Designing a minibinder against a DUF3841 domain

The site on this DUF3841 domain-containing protein from Eubacterium pyruvativorans mixes aromatic and aliphatic side chains with charged groups and exposed backbone. A 65-residue minibinder had to cover the nonpolar parts without leaving polar groups cut off from both water and a partner. All structures and effects described here came from computation, and none was measured in an experiment.

Target sequence: MNERVTMWSSQTPEVLDIIRRDGVSTVKRAYIRKKYGETAWIFLEAYDFMNGALRRKVPQPEGAESPVWMFRDPSRASMDASSVLLELSVPADQMICFDLREWQKILGLSFLGSREETAAFQRKLKRFGIREVSDVFGSGFYPSLRREVINSWQNLFSDTAIYEEYIQGAAWCIRKEWIISVTEGGQTNE

Starting binder: MLELLKVMARFAKTPKELQELFKMVIRAMRRNPDMTEEFKKILDKVASKLKKYDGEDFDFDFDFF

This is the structural model for those sequences.
Amino acid sequence: MNERVTMWSSQTPEVLDIIRRDGVSTVKRAYIRKKYGETAWIFLEAYDFMNGALRRKVPQPEGAESPVWMFRDPSRASMDASSVLLELSVPADQMICFDLREWQKILGLSFLGSREETAAFQRKLKRFGIREVSDVFGSGFYPSLRREVINSWQNLFSDTAIYEEYIQGAAWCIRKEWIISVTEGGQTNE
Amino acid sequence: MLELLKVMARFAKTPKELQELFKMVIRAMRRNPDMTEEFKKILDKVASKLKKYDGEDFDFDFDFF
């Protein structure tokens, strides 16, 4: 019997409605493209990496195209007054966990490595005349450097212990039966 | 988050993309008040790009810093 982990996820009321109606909610790539327009590729580079990592542990359900994000610390999940905060009991075998601070570097398309490895990579970029690592992704001219950056992201999953306040999770879905509680918009109910 | 917003600031082009970026930066500043100057630089870049489209259609309040 796999253990369950309490996680928090901030979602729109519309997503909550879908979960209640259909029993499950997943994320489509089309949603990401619609939300971010021509900048969506930035998110999709990082998200495609996470899809690969998640797929290695958790079989990808039909219709799930991008991860759902969740946090051990509810303050990390809260977004604004229009959001709902879901407290979830998630089977440990249905998600992967990682350090949100390192994940934020990946979202910025940064090289992820030791101090020495990062310095060596920066010297390589300088030799190519590249000022911003994001140019490795946006231009299409540097596929080997792009692959090197993406390969470095495997370091997100080191076996280093993570303080609870920094634990972030990725799953393919949110299921209705995972929901322990719902808190609206950061407002206190009376 | 700062690095993501920097990358978005370089590539965002349309008013909708710039408005979404603006909202993300504001939320990030509220969550990380000790980094206000770094986020303000990004807001200045977003505001500059928005002036190119139609100043009358955009009502950004930059006094909330």
């Amino acid at each position: 019997m796999n253990e369950r982990v309490t996680m928090w996820s901030s979602q729109t009321p519309e997503v909550l409605d879908i979960i209640r109606r259909d029993g499950v909610s997943t994320v489509k790539r089309a949603y990401i493209r619609k939300k971010y327009g021509e900048t969506a590729w930035i998110f999709l580079e990082a998200y495609d990496f996470m899809n690969g990592a998640l797929r290695r542990k958790v079989p990808q359900p039909e219709g799930a195209e991008s991860p759902v994000w969740m946090f051990r610390d509810p303050s990390r999940a809260s977004m604004d007054a229009s959001s709902v905060l879901l407290e979830l009991s998630v089977p440990a075998d249905q998600m992967i966990c990682f350090d949100l601070r390192e994940w934020q570097k990946i979202l910025g398309l940064s090289f992820l490595g030791s101090r020495e490895e990062t310095a060596a990579f920066q010297r390589k970029l300088k030799r190519f005349g590249i000022r911003e690592v994001s140019d490795v992704f946006g231009s299409g001219f540097y596929p080997s450097l792009r692959r090197e950056v993406i390969n470095s992201w495997q370091n997100l999953f080191s076996d280093t212990a993570i303080y609870e306040e920094y634990i972030q999770g990725a799953a393919w879905c949110i299921r209705k039966e995972w929901i322990i509680s719902v808190t609206e918009g950061g407002q206190t109910n009376e | 988050m700062l690095e993501l917003l920097k990358v978005m600031a370089r590539f965002a082009k349309t008013p909708k993309e710039l408005q979404e970026l603006f909202k993300m930066v504001i939320r990030a500043m509220r969550r990380n008040p000790d980094m206000t100057e770094e986020f303000k630089k990004i807001l200045d870049k977003v505001a500059s790009k928005l002036k190119k489209y139609d100043g009358e259609d955009f009502d950004f309040d930059f006094d909330f810093f």

Initially, the binder's first helix lay against the target's W41, I42, F43 and L107, while its second reached E38 and the backbone of S75 and R76. Each mutant was compared with the baseline, the best design so far. Below, mutated positions are the binder's, and the residues they contact are the target's.

Mutant 1 changed E to I at position 3, V to R at position 7 and K to R at position 13. V7 had packed against I42 and S134, while E3 grazed G108 and S110, and K13 grazed E38. The mutant was less likely to bind, by the model, and had no reliable placement. A charge beside I42 was a plausible cause, though not an isolated one.

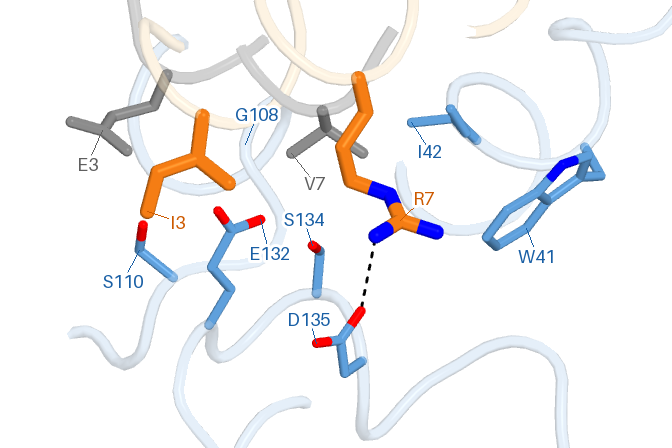
V to R at position 7 and E to I at position 3 near the target's I42, G108 and S134, with old side chains gray, new ones orange and target residues blue. These views use one predicted model apiece and draw its polar contacts as dashes; the text goes by what most predictions agree on, which may be fewer bonds.

Mutant 2 changed M to L at position 8 and R to N at position 31. M8 had rested on F43, and R31 had hydrogen-bonded to the backbone of S75 and R76. The modelled interaction got stronger, making this the baseline. L8 reached T39 as well as F43, perhaps offsetting the bonds that N31 gave up.

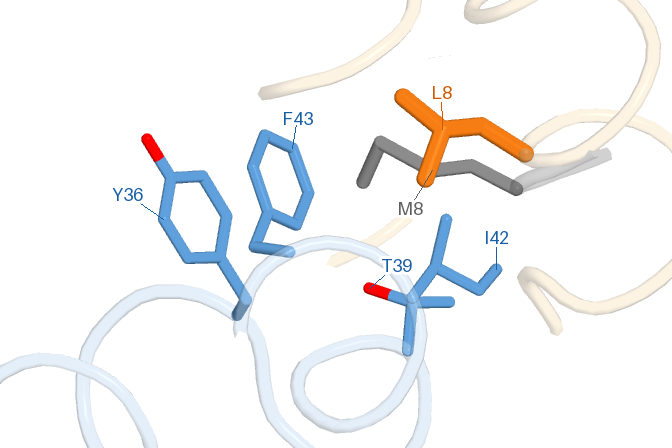
M to L at position 8, with the target's T39 and F43.

Mutant 3 changed F to Y at position 11, E to S at position 17 and R to F at position 27. F11 had packed on W41 and I42, E17 had bonded to E38's backbone, and R27 had leaned on S78. Binding was predicted to improve, and all three were kept. Y11 added a hydrogen bond to D135, and F27 stayed on S78. In a shifted pose, the binder's K13, T14 and S17 all bonded to E38, possibly because a neighbouring negative charge was gone.

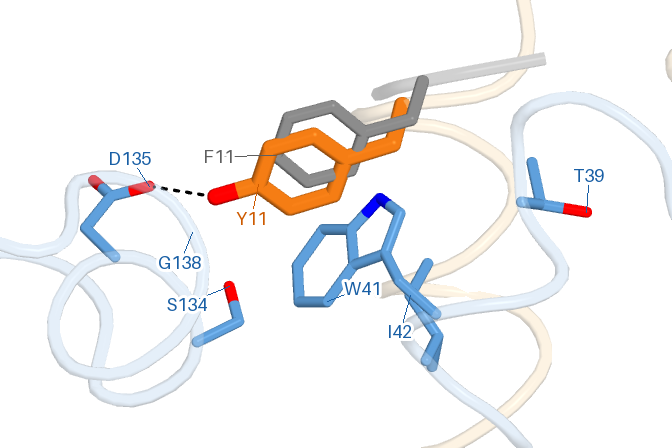
F to Y at position 11, with the target's W41, I42 and D135.

Mutant 4 changed Y to Q at position 11, the partner of W41, I42 and D135, and A to Y at position 12, which had brushed E38 and T39. It was far less likely to bind, by the model. No dependable pose emerged, perhaps from losing the ring on W41 or crowding the loop.

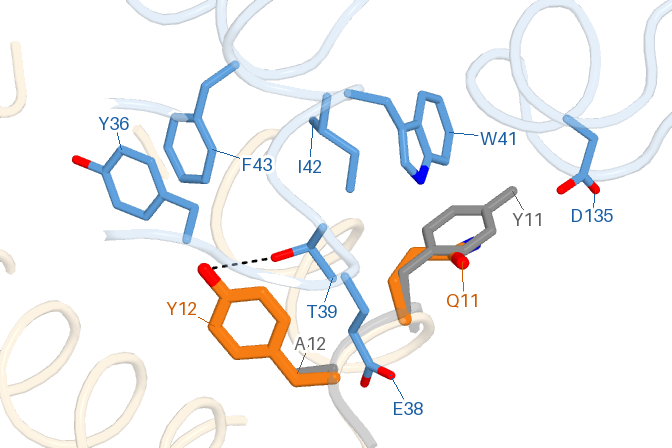
Y to Q at position 11 and A to Y at position 12, with the target's E38, T39 and W41.

Mutant 5 changed E to V at position 20, which had skimmed K35, and F to N at position 27, which had lain on S78. The modelled interaction strengthened, and the baseline took both. The new residues made only faint contact, so the gain was poorly explained, although the binder's R10 recovered a hydrogen bond to S134.

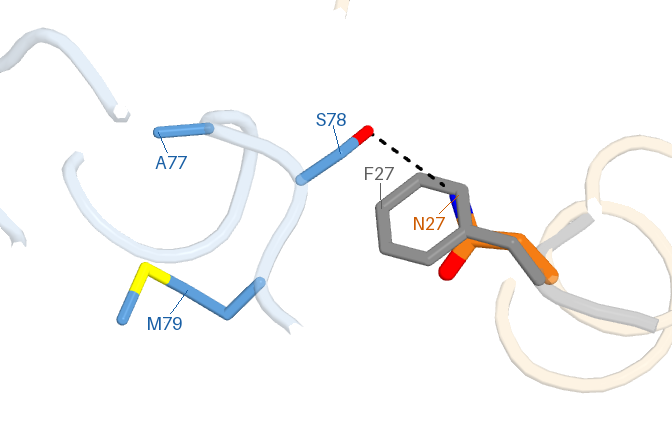
F to N at position 27, with the target's A77, S78 and M79.

Mutant 6 changed L to M at position 8, against T39 and F43, and N to E at position 32, which had no steady partner. Predicted binding was about the same, so the baseline stood. M8 held only F43 as the pose moved, suggesting that either hydrophobic side chain served.

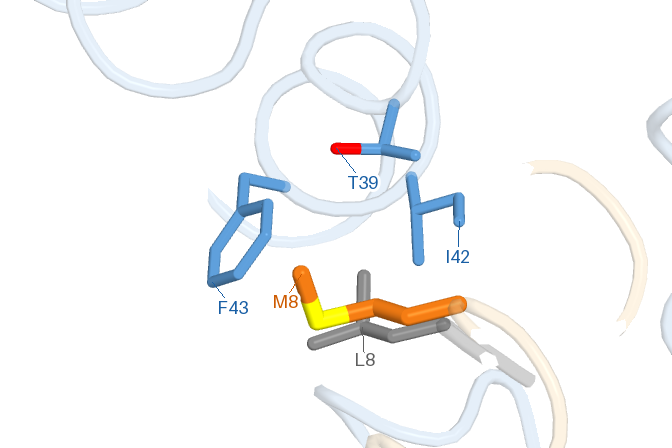
L to M at position 8, with the target's T39, I42 and F43.

Mutant 7 changed L to Y at position 8, Y to I at position 11 and A to Q at position 12. The old residues had covered T39, W41, I42 and F43, with Y11 bonded to D135. The mutations were predicted to impair binding severely, and the pose was uncertain. As in mutant 4, position 11 lost its ring while position 12 grew, so the causes could not be separated.

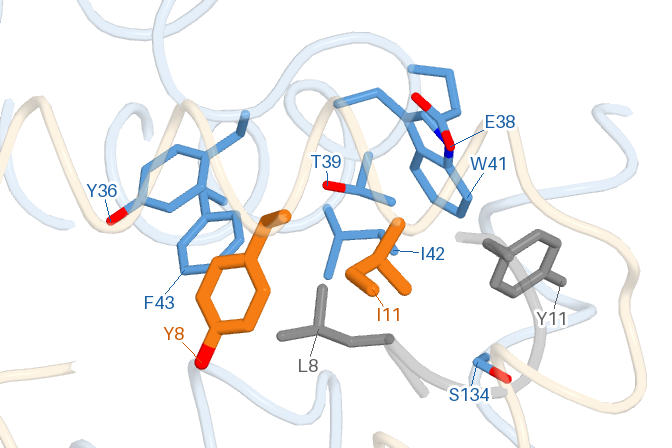
Y to I at position 11 and L to Y at position 8, laid onto the baseline's pose near the target's W41 and F43.

Mutant 8 changed V to L at position 7, L to M at position 8 and N to F at position 27. V7 had touched I42, G108 and S134, L8 had touched T39 and F43, and N27 had grazed S78. It was more likely to bind, by the model, and became the baseline. L7 extended to L109 and the binder's M24 met F43, while M8 stayed on F43 and F27 made only light contact. Fuller hydrophobic packing probably outweighed the loss of Y11's contacts with I42 and D135.

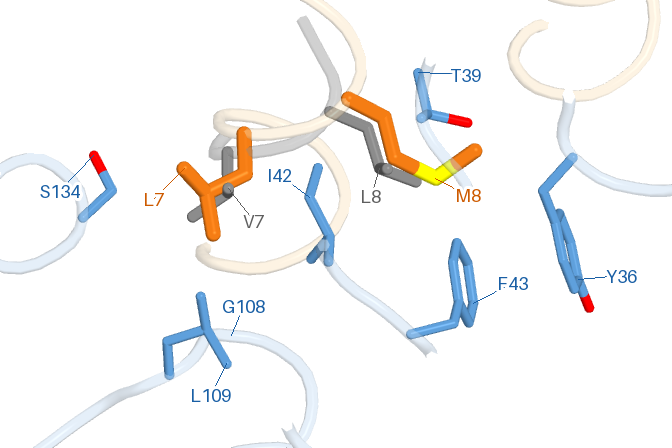
V to L at position 7 and L to M at position 8, with the target's I42, F43 and L109.

Mutant 9 changed E to K at position 3, F to R at position 27 and N to Q at position 31. E3 had brushed G108 and S110, F27 had brushed R76, S78 and Q187, and N31 had been free. The modelled interaction held level, and nothing was kept. Only R27 gained firmer contact, on S78, so these peripheral positions seemed tolerant.

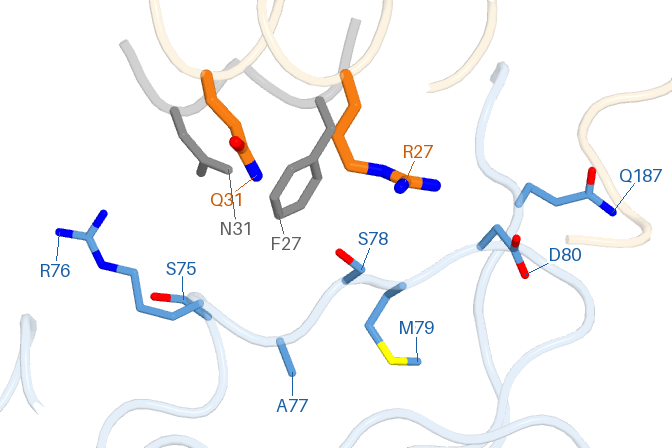
F to R at position 27 and N to Q at position 31, with the target's R76 and S78.

Mutant 10 changed L to G at position 4, which had packed on F43 and L107, and K to R at position 13, whose backbone bonded to E38. The modelled interaction got much weaker. R13 kept that bond, but G4 lost F43 and scarcely reached L107. Glycine probably left a gap and may have loosened the helix.

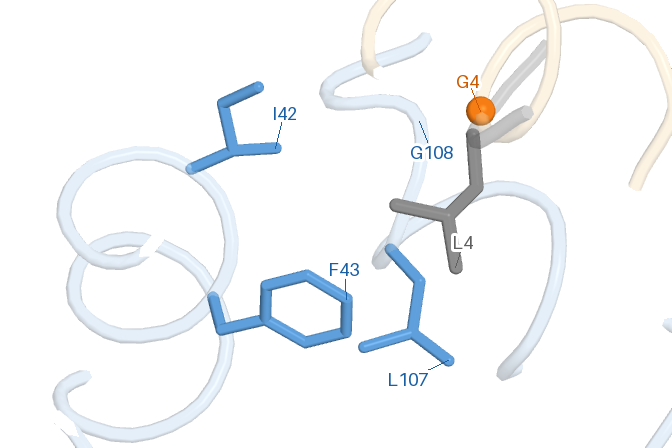
L to G at position 4, with the target's F43 and L107.

Mutant 11 changed R to K at position 10 and V to I at position 25. R10 had bonded to S134 and formed a salt bridge with D135, whereas V25 had no steady contact. Predicted binding was essentially unchanged, as was the baseline. K10 made both interactions, so either cation appeared adequate.

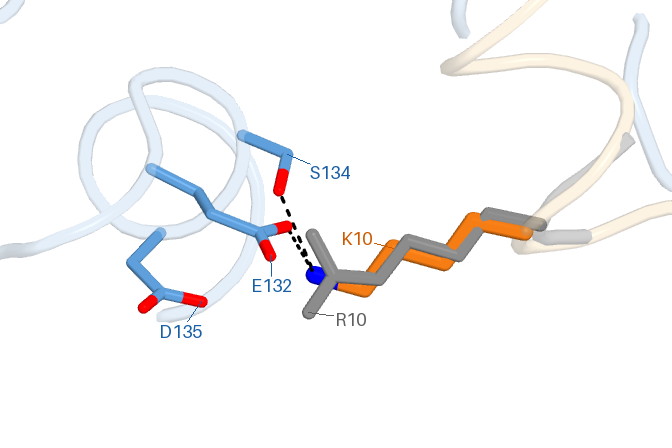
R to K at position 10, with the target's S134 and D135.

Mutant 12 changed L to I at position 4, on F43 and L107, and K to R at position 16, a donor to K34's backbone. Binding was predicted to suffer. I4 kept both partners, but R16 lost the hydrogen bond. That loss, or isoleucine's different branching, could have been responsible.

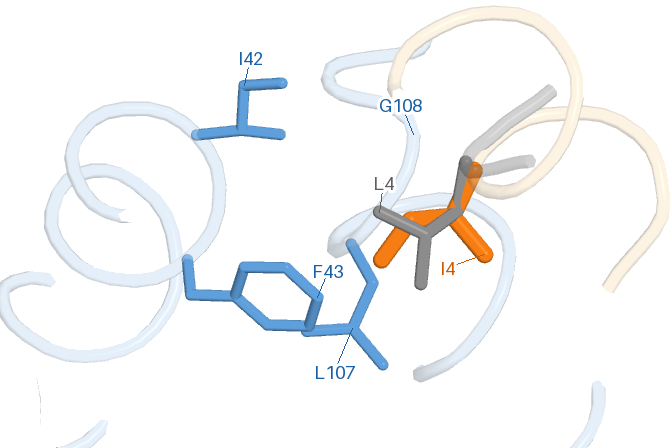
L to I at position 4, with the target's F43 and L107.

Mutant 13 changed E to I at position 3, at the edge of G108 and S110, and M to K at position 8, on F43. By the model, it was much less likely to bind and had no trustworthy pose. Burying lysine's charge was the likelier cause, although I3 had also been present in mutant 1.

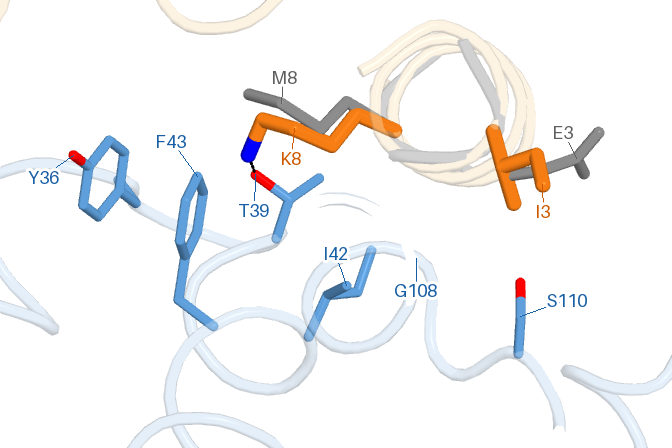
M to K at position 8 and E to I at position 3, with the target's F43, G108 and S110.

Mutant 14 changed M to Q at position 1, L to N at position 7 and M to W at position 24. M1 had touched Q104, L7 had sat among I42, G108, L109 and S134, and M24 had met F43. The modelled interaction weakened sharply. Q1 kept its contact, N7 bonded to G108's backbone but lost L109, and W24 only skimmed Y36 and F43. One hydrogen bond apparently could not repay the lost nonpolar packing.

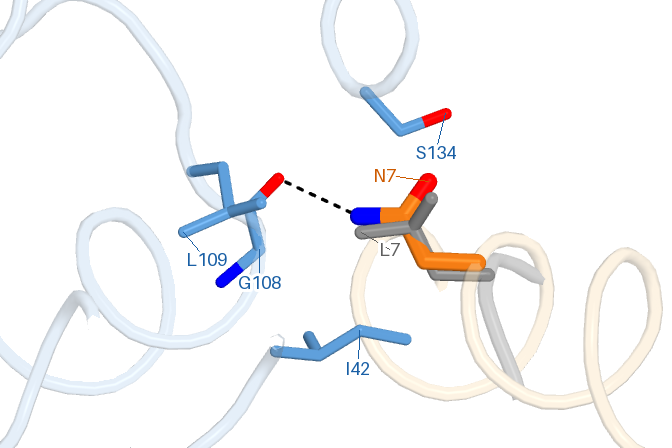
L to N at position 7, with the target's I42, G108 and L109.

Mutant 15 changed R to Y at position 10, the partner of S134 and D135, and S to R at position 17, which had bonded to E38. The pair was predicted to impair binding greatly. R17 made a salt bridge with E38 and bonded to K34's backbone, but the binder's K16 lost its own bond there, and Y10 made no steady contact. Losing the charge pair with D135 probably outweighed the additions.

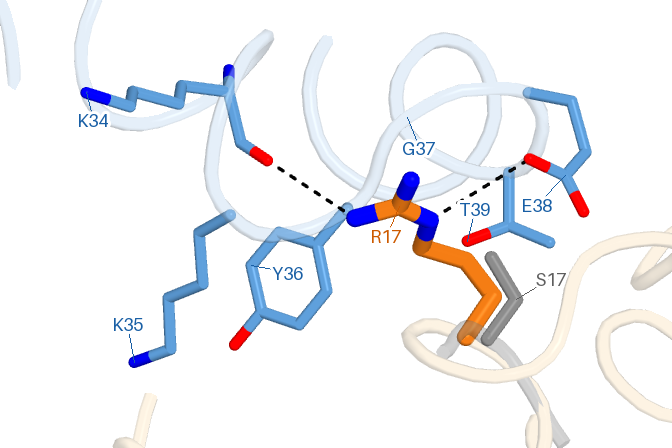
S to R at position 17, with the target's K34, Y36, G37 and E38.

Mutant 16 changed K to E at position 16, S to E at position 17 and F to V at position 62. K16 had bonded to K34's backbone, S17 had bonded to E38, and F62 had been free. It was less likely to bind, by the model. E16 and V62 found no partner. E17 reached E38's backbone, but the binder's K13 and T14 lost their bonds to E38, consistent with acids disturbing that network.

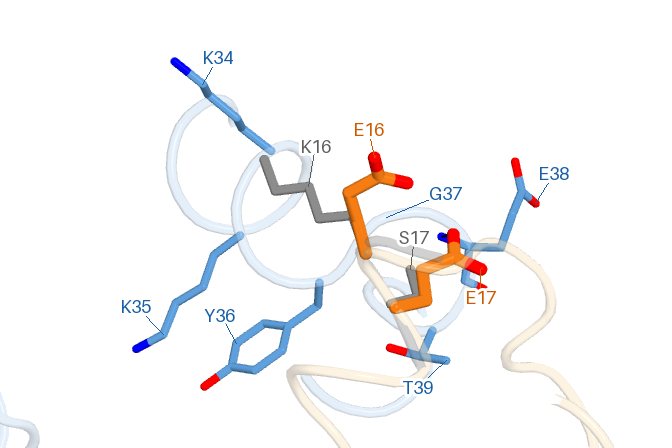
S to E at position 17 and K to E at position 16, with the target's K34 and E38.

Mutant 17 changed N to Q at position 31 and T to Y at position 36, neither previously in steady contact. Binding was predicted to improve, and both entered the baseline. Q31 bonded to R76 and S75's backbone, and the binder's F27, D61 and F64 gained packing, while its Y36 stayed free. Glutamine's reach may have helped, but it had made no such bonds in mutant 9, so the credit remained uncertain.

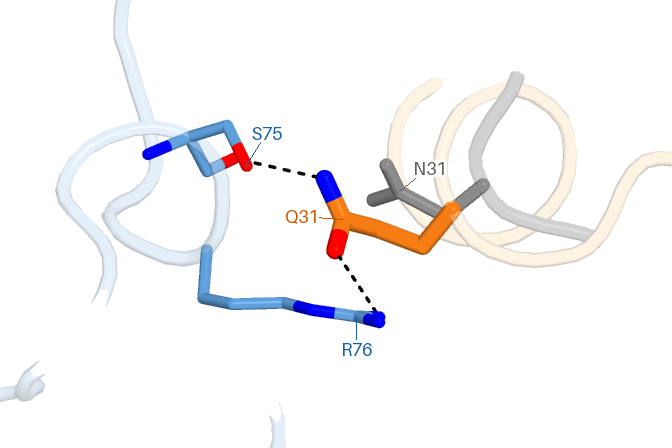
N to Q at position 31, with the target's S75 and R76.

Mutant 18 changed A to G at position 12, lightly touching E38 and T39, and S to E at position 48, which had no steady partner. The modelled interaction got weaker. Both positions kept their contact patterns and a few contacts appeared elsewhere, leaving the decline unexplained, unless glycine made the loop too flexible.

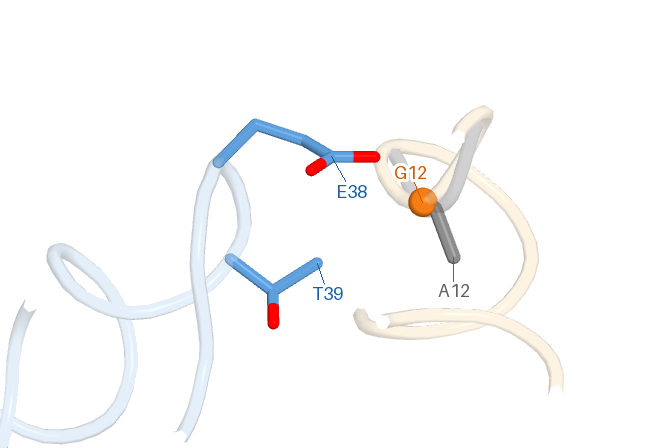
A to G at position 12, with the target's E38 and T39.

The best design was mutant 17, predicted with a confident interface to bind far better than the start. It carried L7, Y11, S17, V20, F27, Q31 and Y36 as its net changes.

Final binder: MLELLKLMARYAKTPKSLQVLFKMVIFAMRQNPDMYEEFKKILDKVASKLKKYDGEDFDFDFDFF

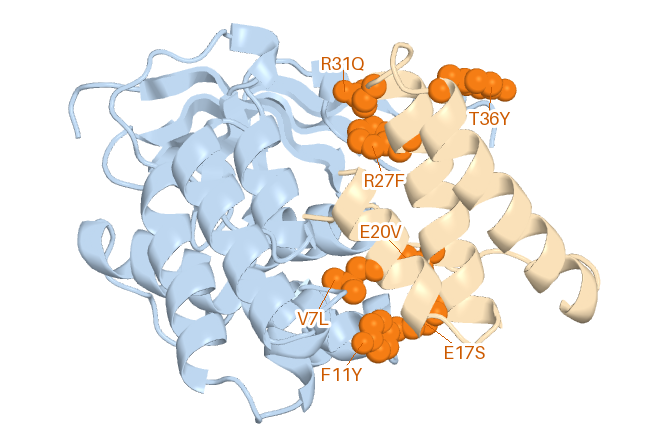
The final complex, with the target pale blue, the binder pale orange and side chains differing from the start as orange spheres.

The predictions favored a hydrophobic face against the target's I42, F43, L107 and L109, supplied by the binder's L4, L7, M24 and either M or L at position 8. They also favored an aromatic at position 11 against W41, and R or K at position 10 for D135. Around the target's K34 and E38, the preferred arrangement was the binder's A12, K16 and a small hydroxyl at position 17, with K13 and T14 supplying further hydrogen bonds. Positions 27 and 31 were more forgiving. Since mutations came in groups, the warnings remained inferences: avoid charged or polar residues at positions 7 and 8, glycine at 4 or 12, bulk at 12 and acids at 16 and 17.